A phenylalanine on a helix lined with acidic residues is the landmark of this site, and beside the helix runs the edge of a β-sheet. The target is a cation efflux protein cytoplasmic domain-containing protein from Kutzneria sp. CA-103260, possibly just one domain of it, and the binder is a 125-residue nanobody. Every structure here is computed, and every effect on binding comes from a model's assessment of the interface rather than from experiment.

Target sequence: MLEALQASQGLISSEVRGVSVQIEADRVVLHFALWRLTGEVEEDISDMVFELDALRGGHTAVETVIHVGPTDDSWPGRGGRLIYLAKDPAPGW

Starting nanobody: QVQLQESGGGTVQPGGSLKLSCSAAPEAGFRIVTAGWFRQAPGQEREFVAGIRWRSGSTYYADSVKGRFTISRDNAMNAVYLQMNSVKAEDTAVYYCAANPELLSTGVIRSKIYWGQGTQVTVSS

Residues are numbered sequentially along each chain, without an antibody numbering scheme. The phenylalanine is the target's F50, on the helix that also carries E42, E43, S46, D47, V49 and D53. The nanobody meets this helix with all three CDRs and part of its framework, while CDR3 also pairs with the target's strand at T64 and I66. Each mutant is made from the running best, initially the starting design, and compared with it.

## Mutant 1: R110M

R110M, in CDR3, is predicted to be damaging. The arginine forms a salt bridge with the target's E63 and packs against V65, though it also lies near the like-charged R27. Methionine only grazes T64 and V65. Losing the bridge and the packing probably outweighs any relief from repulsion.

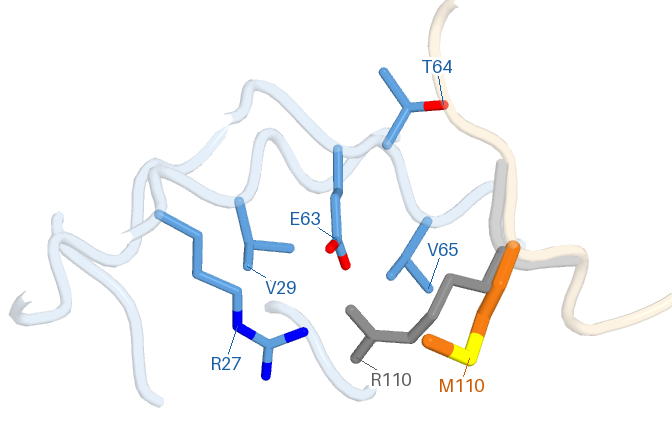
R110M beside target R27, V29, E63, T64 and V65, with the old side chain gray, the new one orange and the target's residues blue. These views use one predicted model apiece and draw its polar contacts as dashes; a bond that most other predictions lack is treated as absent in the text.

## Mutant 2: L103K

The CDR3 mutation L103K is also predicted to be damaging. Leucine rests against the target's L37, E42 and I66, with a backbone hydrogen bond to E42. The lysine mutant cannot be placed reliably, so its contacts are unknown. A positive charge might seem to suit E42, but L37 and I66 are hydrophobic and plausibly prefer leucine.

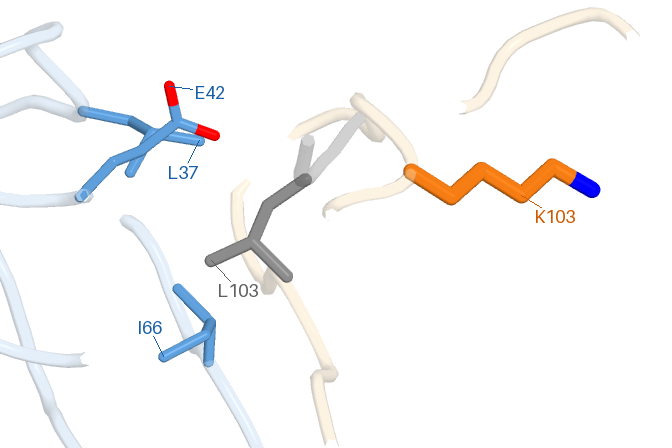
L103K, overlaid on the earlier design's pose, with target L37, E42 and I66.

## Mutant 3: T34V and I113V

Together, T34V in CDR1 and I113V in CDR3 are predicted to be severely damaging. T34 touches and hydrogen-bonds to the target's S46, while I113 lies against V49, F50 and D53. The mutant yields no trustworthy pose. Valine removes the hydroxyl at one position and a carbon at the other, and either loss could be responsible.

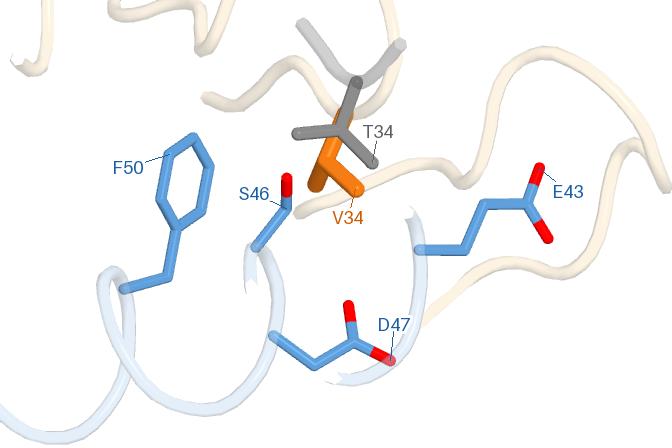
T34V with target E43, S46, D47 and F50.

## Mutant 4: T34L and G107S

Damage is predicted for T34L combined with G107S in CDR3. Leucine cannot supply the side-chain hydrogen bond that T34 makes to the target's S46, and G107 merely brushes the target's I66, H67 and V68. The modelled complex is too uncertain to show new contacts, and this pair alone cannot assign the cost.

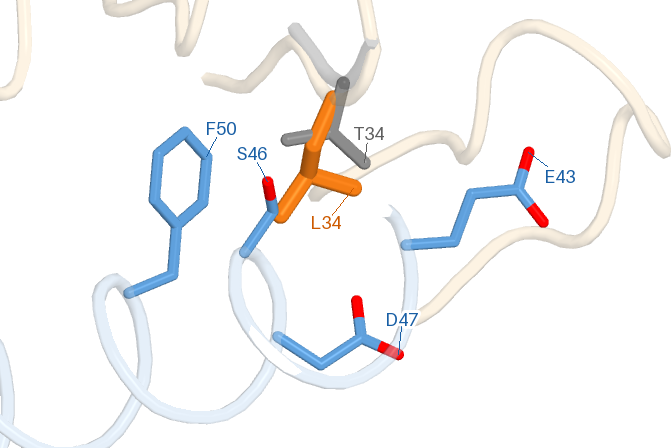
T34L near target E43, S46, D47 and F50.

## Mutant 5: E102L

E102L, in CDR3, is predicted to be damaging. The glutamate sits close to the target's E42, an apparent repulsion that leucine replaces with packing, and the nanobody's R31 gains a salt bridge to E42. Farther away, however, framework E45 loses its contacts with the target's G57 and H59, including a hydrogen bond. The nanobody may have shifted, since the local changes do not explain the result.

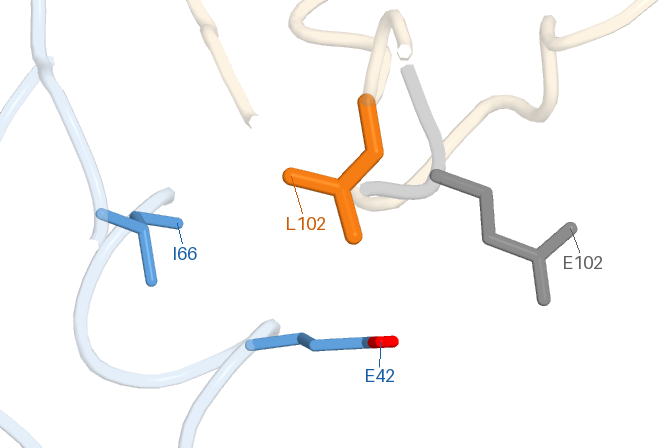
E102L with target E42 and I66.

## Mutant 6: I113D

Severe damage is predicted for I113D. Isoleucine covers the target's V49 and F50 and touches D53, whereas the aspartate mutant has no dependable pose. A short, charged side chain would cover that hydrophobic patch poorly and bring a negative charge next to D53.

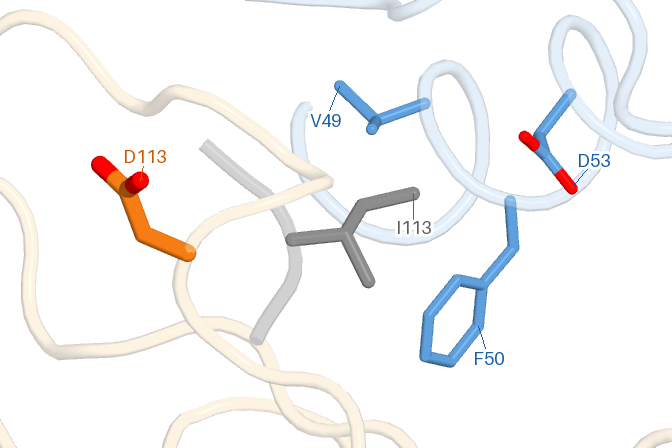
I113D, superimposed on the earlier design's pose, with target V49, F50 and D53.

## Mutant 7: T34L

On its own, T34L is predicted to be damaging. Leucine packs against the target's S46, D47 and F50, but the hydrogen bond to S46 is gone. The wider contact apparently does not replace a small polar side chain suited to its partner. This mutation could therefore account for the loss in mutant 4 without G107S.

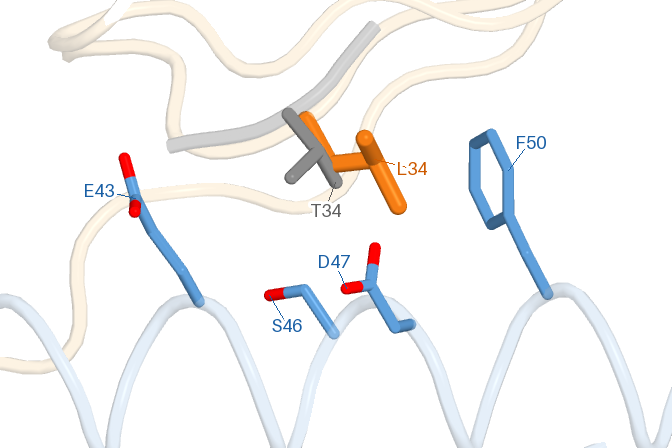
The single mutation T34L with target E43, S46, D47 and F50.

## Mutant 8: V33R

V33R, in CDR1, is predicted to be severely damaging. Valine sits against the target's E42 and E43, and no convincing pose emerges with arginine. Although the charges are complementary, there may be too little room for so long a side chain this close to the helix.

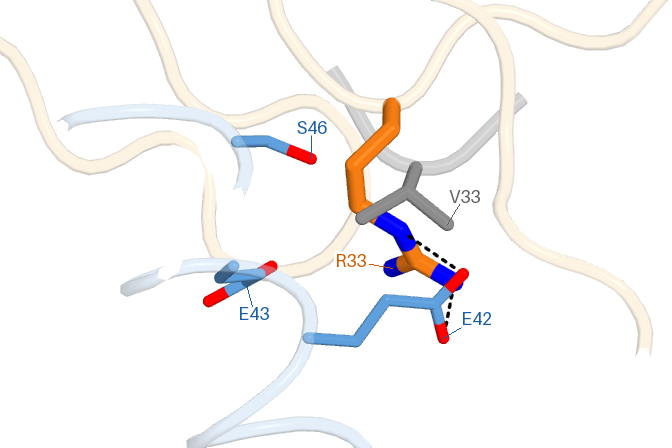
V33R facing target E42, E43 and S46.

## Mutant 9: T34S and G107Y

The pairing of T34S with G107Y is predicted to be severely damaging, and its pose is unresolved. Serine keeps a hydroxyl that could reach the target's S46 but lacks threonine's methyl group. Tyrosine adds a large ring where glycine only skims the target's strand. Either lost packing or a disturbed CDR3 could be the cause.

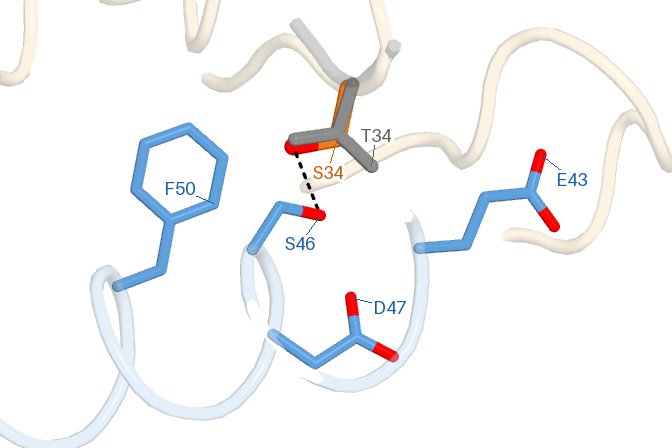
T34S with target E43, S46, D47 and F50.

## Mutant 10: G107E

G107E is predicted to be tolerated, with essentially no change. Like glycine, the glutamate makes only glancing contact with the target's I66, H67 and V68, so it probably points toward solvent. Glycine is not required here, but the starting design remains the running best.

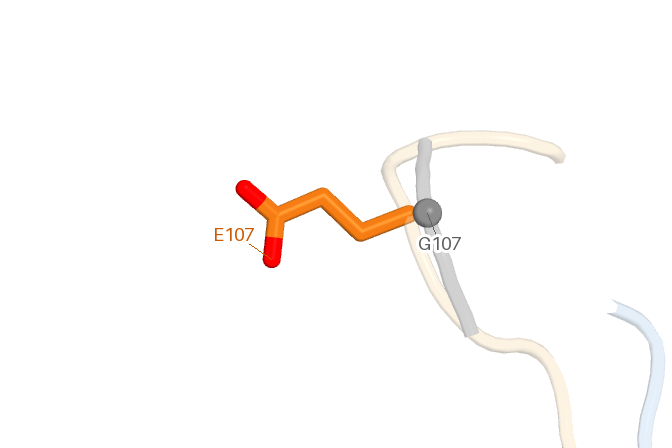
G107E, with no target residue close enough to be drawn.

## Mutant 11: N100Y and V108E

The CDR3 mutations N100Y and V108E are together predicted to be advantageous. N100 packs against the target's S46 and F50. Tyrosine keeps both, extends to V49 and T64, and hydrogen-bonds to T64, so it spans helix and strand. At position 108, valine's contact with the target's P76 gives way to glutamate packing on V65. In CDR2, R55 takes over from R53 in forming a salt bridge with the target's E43.

A ring tipped with a hydroxyl suits this partly hydrophobic, partly polar surface, making tyrosine an attractive explanation, but neither mutation is tested alone. Both are carried into the new running best.

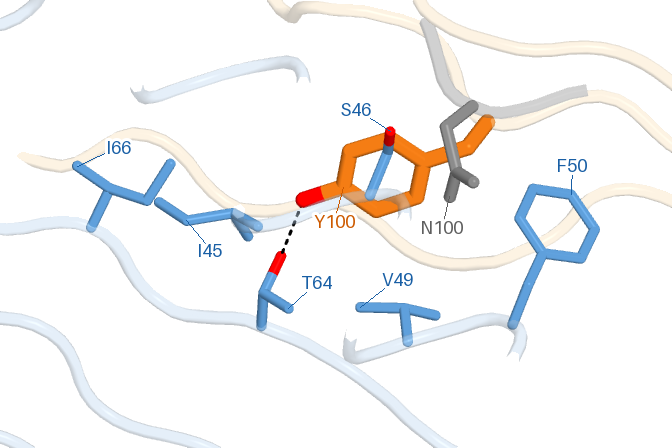
N100Y among target I45, S46, V49, F50, T64 and I66.

## Mutant 12: E102D and E108L

E102D with E108L is predicted to be tolerated, bringing no clear gain or loss. Aspartate, like glutamate, touches the target's E42 and keeps a like charge beside it. Leucine extends the packing at 108 from the target's V65 to H67 and P76, while the salt bridge to E43 returns from the nanobody's R55 to R53. Position 108 seems to accept different chemistries, unless the mutations offset each other. Neither is kept.

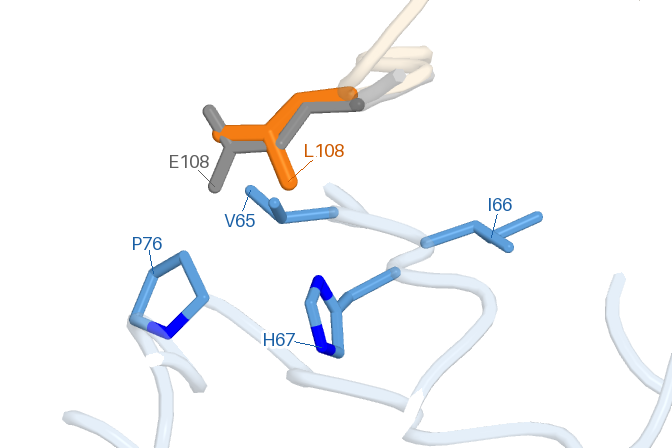
E108L with target V65, I66, H67 and P76.

## Mutant 13: R110Y

The prediction for R110Y is that it is tolerated, leaving the running best unchanged. Arginine packs on the target's V65, whereas tyrosine makes only faint contact with T64 and V65. In this background R110 already lacks its salt bridge to E63, which may be why replacing it costs less than in mutant 1.

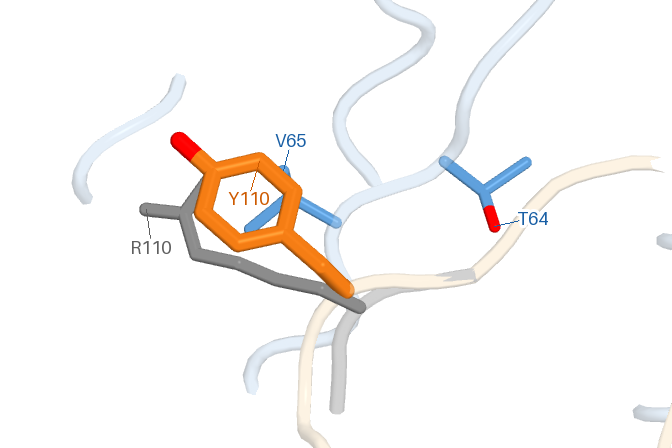
R110Y beside target T64 and V65.

## Mutant 14: P101A

P101A, in CDR3, is predicted to be advantageous. Neither proline nor alanine has a steady contact with the target, so the effect is presumably indirect. The nanobody's E108 gains packing and a hydrogen bond with the target's H67, although some helix contacts fade, including that of T34 with F50. Removing proline's backbone constraint may let CDR3 settle better along the strand. A101 joins the running best.

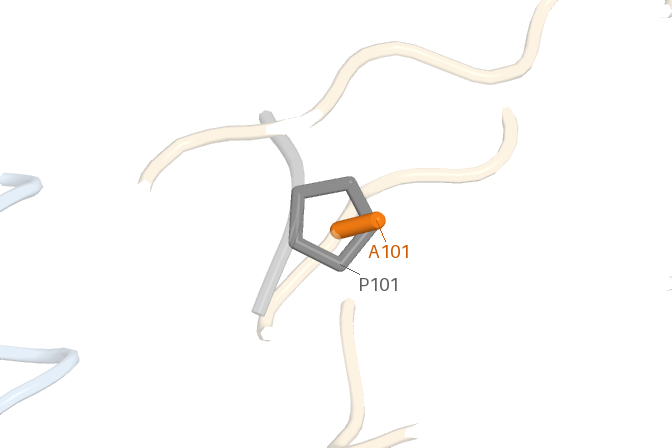
P101A, which has no target residue near enough to be shown.

## Mutant 15: I113R

I113R is predicted to be severely damaging. Arginine still touches the target's V49 and D53 and forms a salt bridge with D53, but it gives up isoleucine's contact with F50. Meanwhile framework R46 loses its own bridge to D53, and the nanobody's A98 comes off F50. The new bridge thus only replaces an existing one. With charges of both signs faring badly, position 113 appears to need hydrophobic packing.

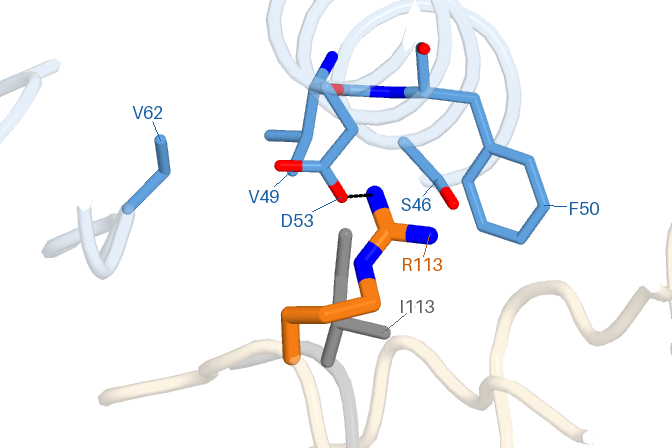
I113R with target S46, V49, F50, D53 and V62.

## Mutant 16: I109T and S111T

Combining I109T and S111T in CDR3 is predicted to be severely damaging. I109 makes a backbone-to-backbone hydrogen bond with the target's I66, but T109 loses it and scarcely reaches T64. T111 preserves serine's backbone pairing with T64 and adds further hydrogen bonding there. The nanobody's E108 also loses its packing on V65 and its bond to H67. The strand pairing seems partly undone, though either threonine could be the cause.

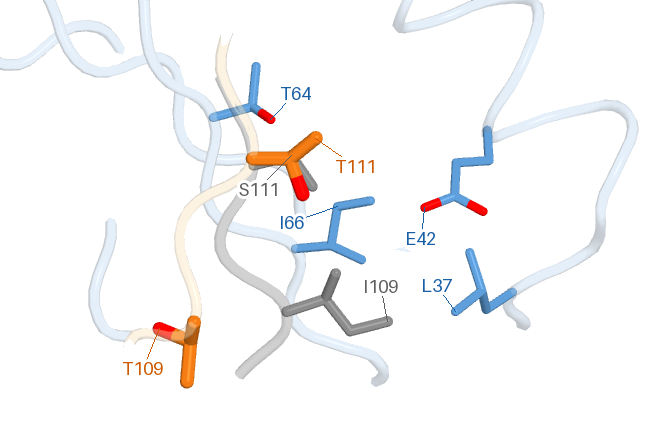
S111T and I109T with target L37, E42, T64 and I66.

## Mutant 17: S111G

S111G is predicted to be advantageous and becomes the running best. Glycine keeps the backbone pairing with the target's T64 and adds another backbone hydrogen bond to it. On the helix, the nanobody's T34 regains F50 and S56 hydrogen-bonds to E43. The extra bond to T64 also appears in mutant 16, so it is unlikely to be the whole explanation. Having no side chain may let the loop lie closer to the strand.

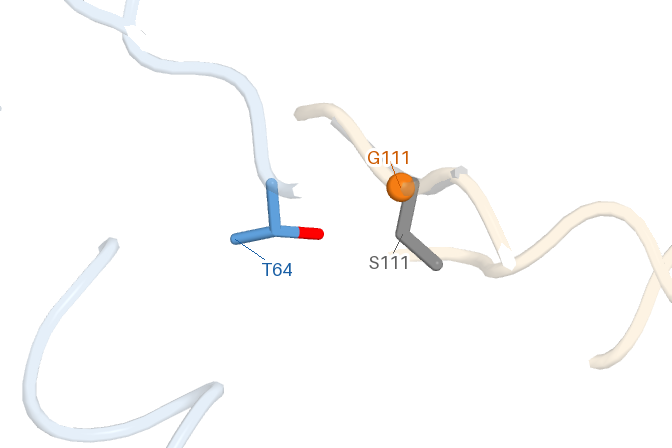
S111G beside target T64.

## The overall best

The best design carries N100Y, P101A, V108E and S111G, all in CDR3. It is predicted to be far better than the start, with a confidently modelled interface.

Final nanobody: QVQLQESGGGTVQPGGSLKLSCSAAPEAGFRIVTAGWFRQAPGQEREFVAGIRWRSGSTYYADSVKGRFTISRDNAMNAVYLQMNSVKAEDTAVYYCAAYAELLSTGEIRGKIYWGQGTQVTVSS

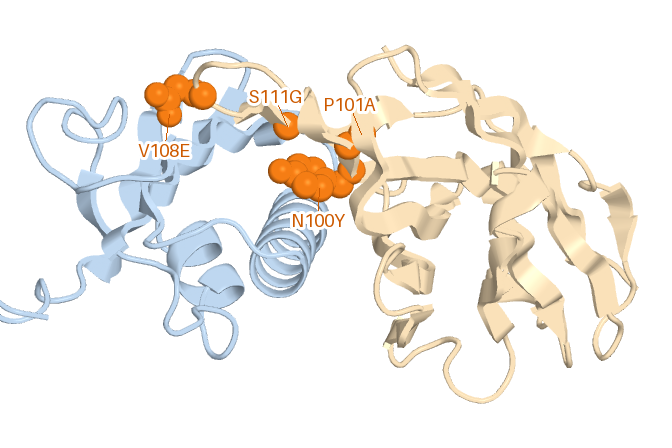
The whole final complex, with the target pale blue, the nanobody pale orange and the side chains that differ from the start as orange spheres.

## What this target wants

The predictions favor hydrophobic cover for the target's V49 and F50. The nanobody's I113 supplies it, together with framework F38 on F50 and with Y100, which also reaches T64. Along the helix they favor a compact valine at 33 and threonine at 34, whose hydroxyl meets the target's S46. Around this core, the nanobody's R31, R55, R53 and R46 pair with the target's E42, E43, D47 and D53, respectively.

At the strand, the predictions favor backbone pairing from I109 and G111 to the target's I66 and T64, with alanine rather than proline earlier in the loop at 101. Positions 107 and 108 look more permissive, as does 110 once its salt bridge is absent.

They disfavor charge at 113, lysine at 103, arginine at 33, and leucine at 34 or 102. Although the site is acidic, each attempt to swap a hydrophobic contact for a positive charge is predicted to be damaging.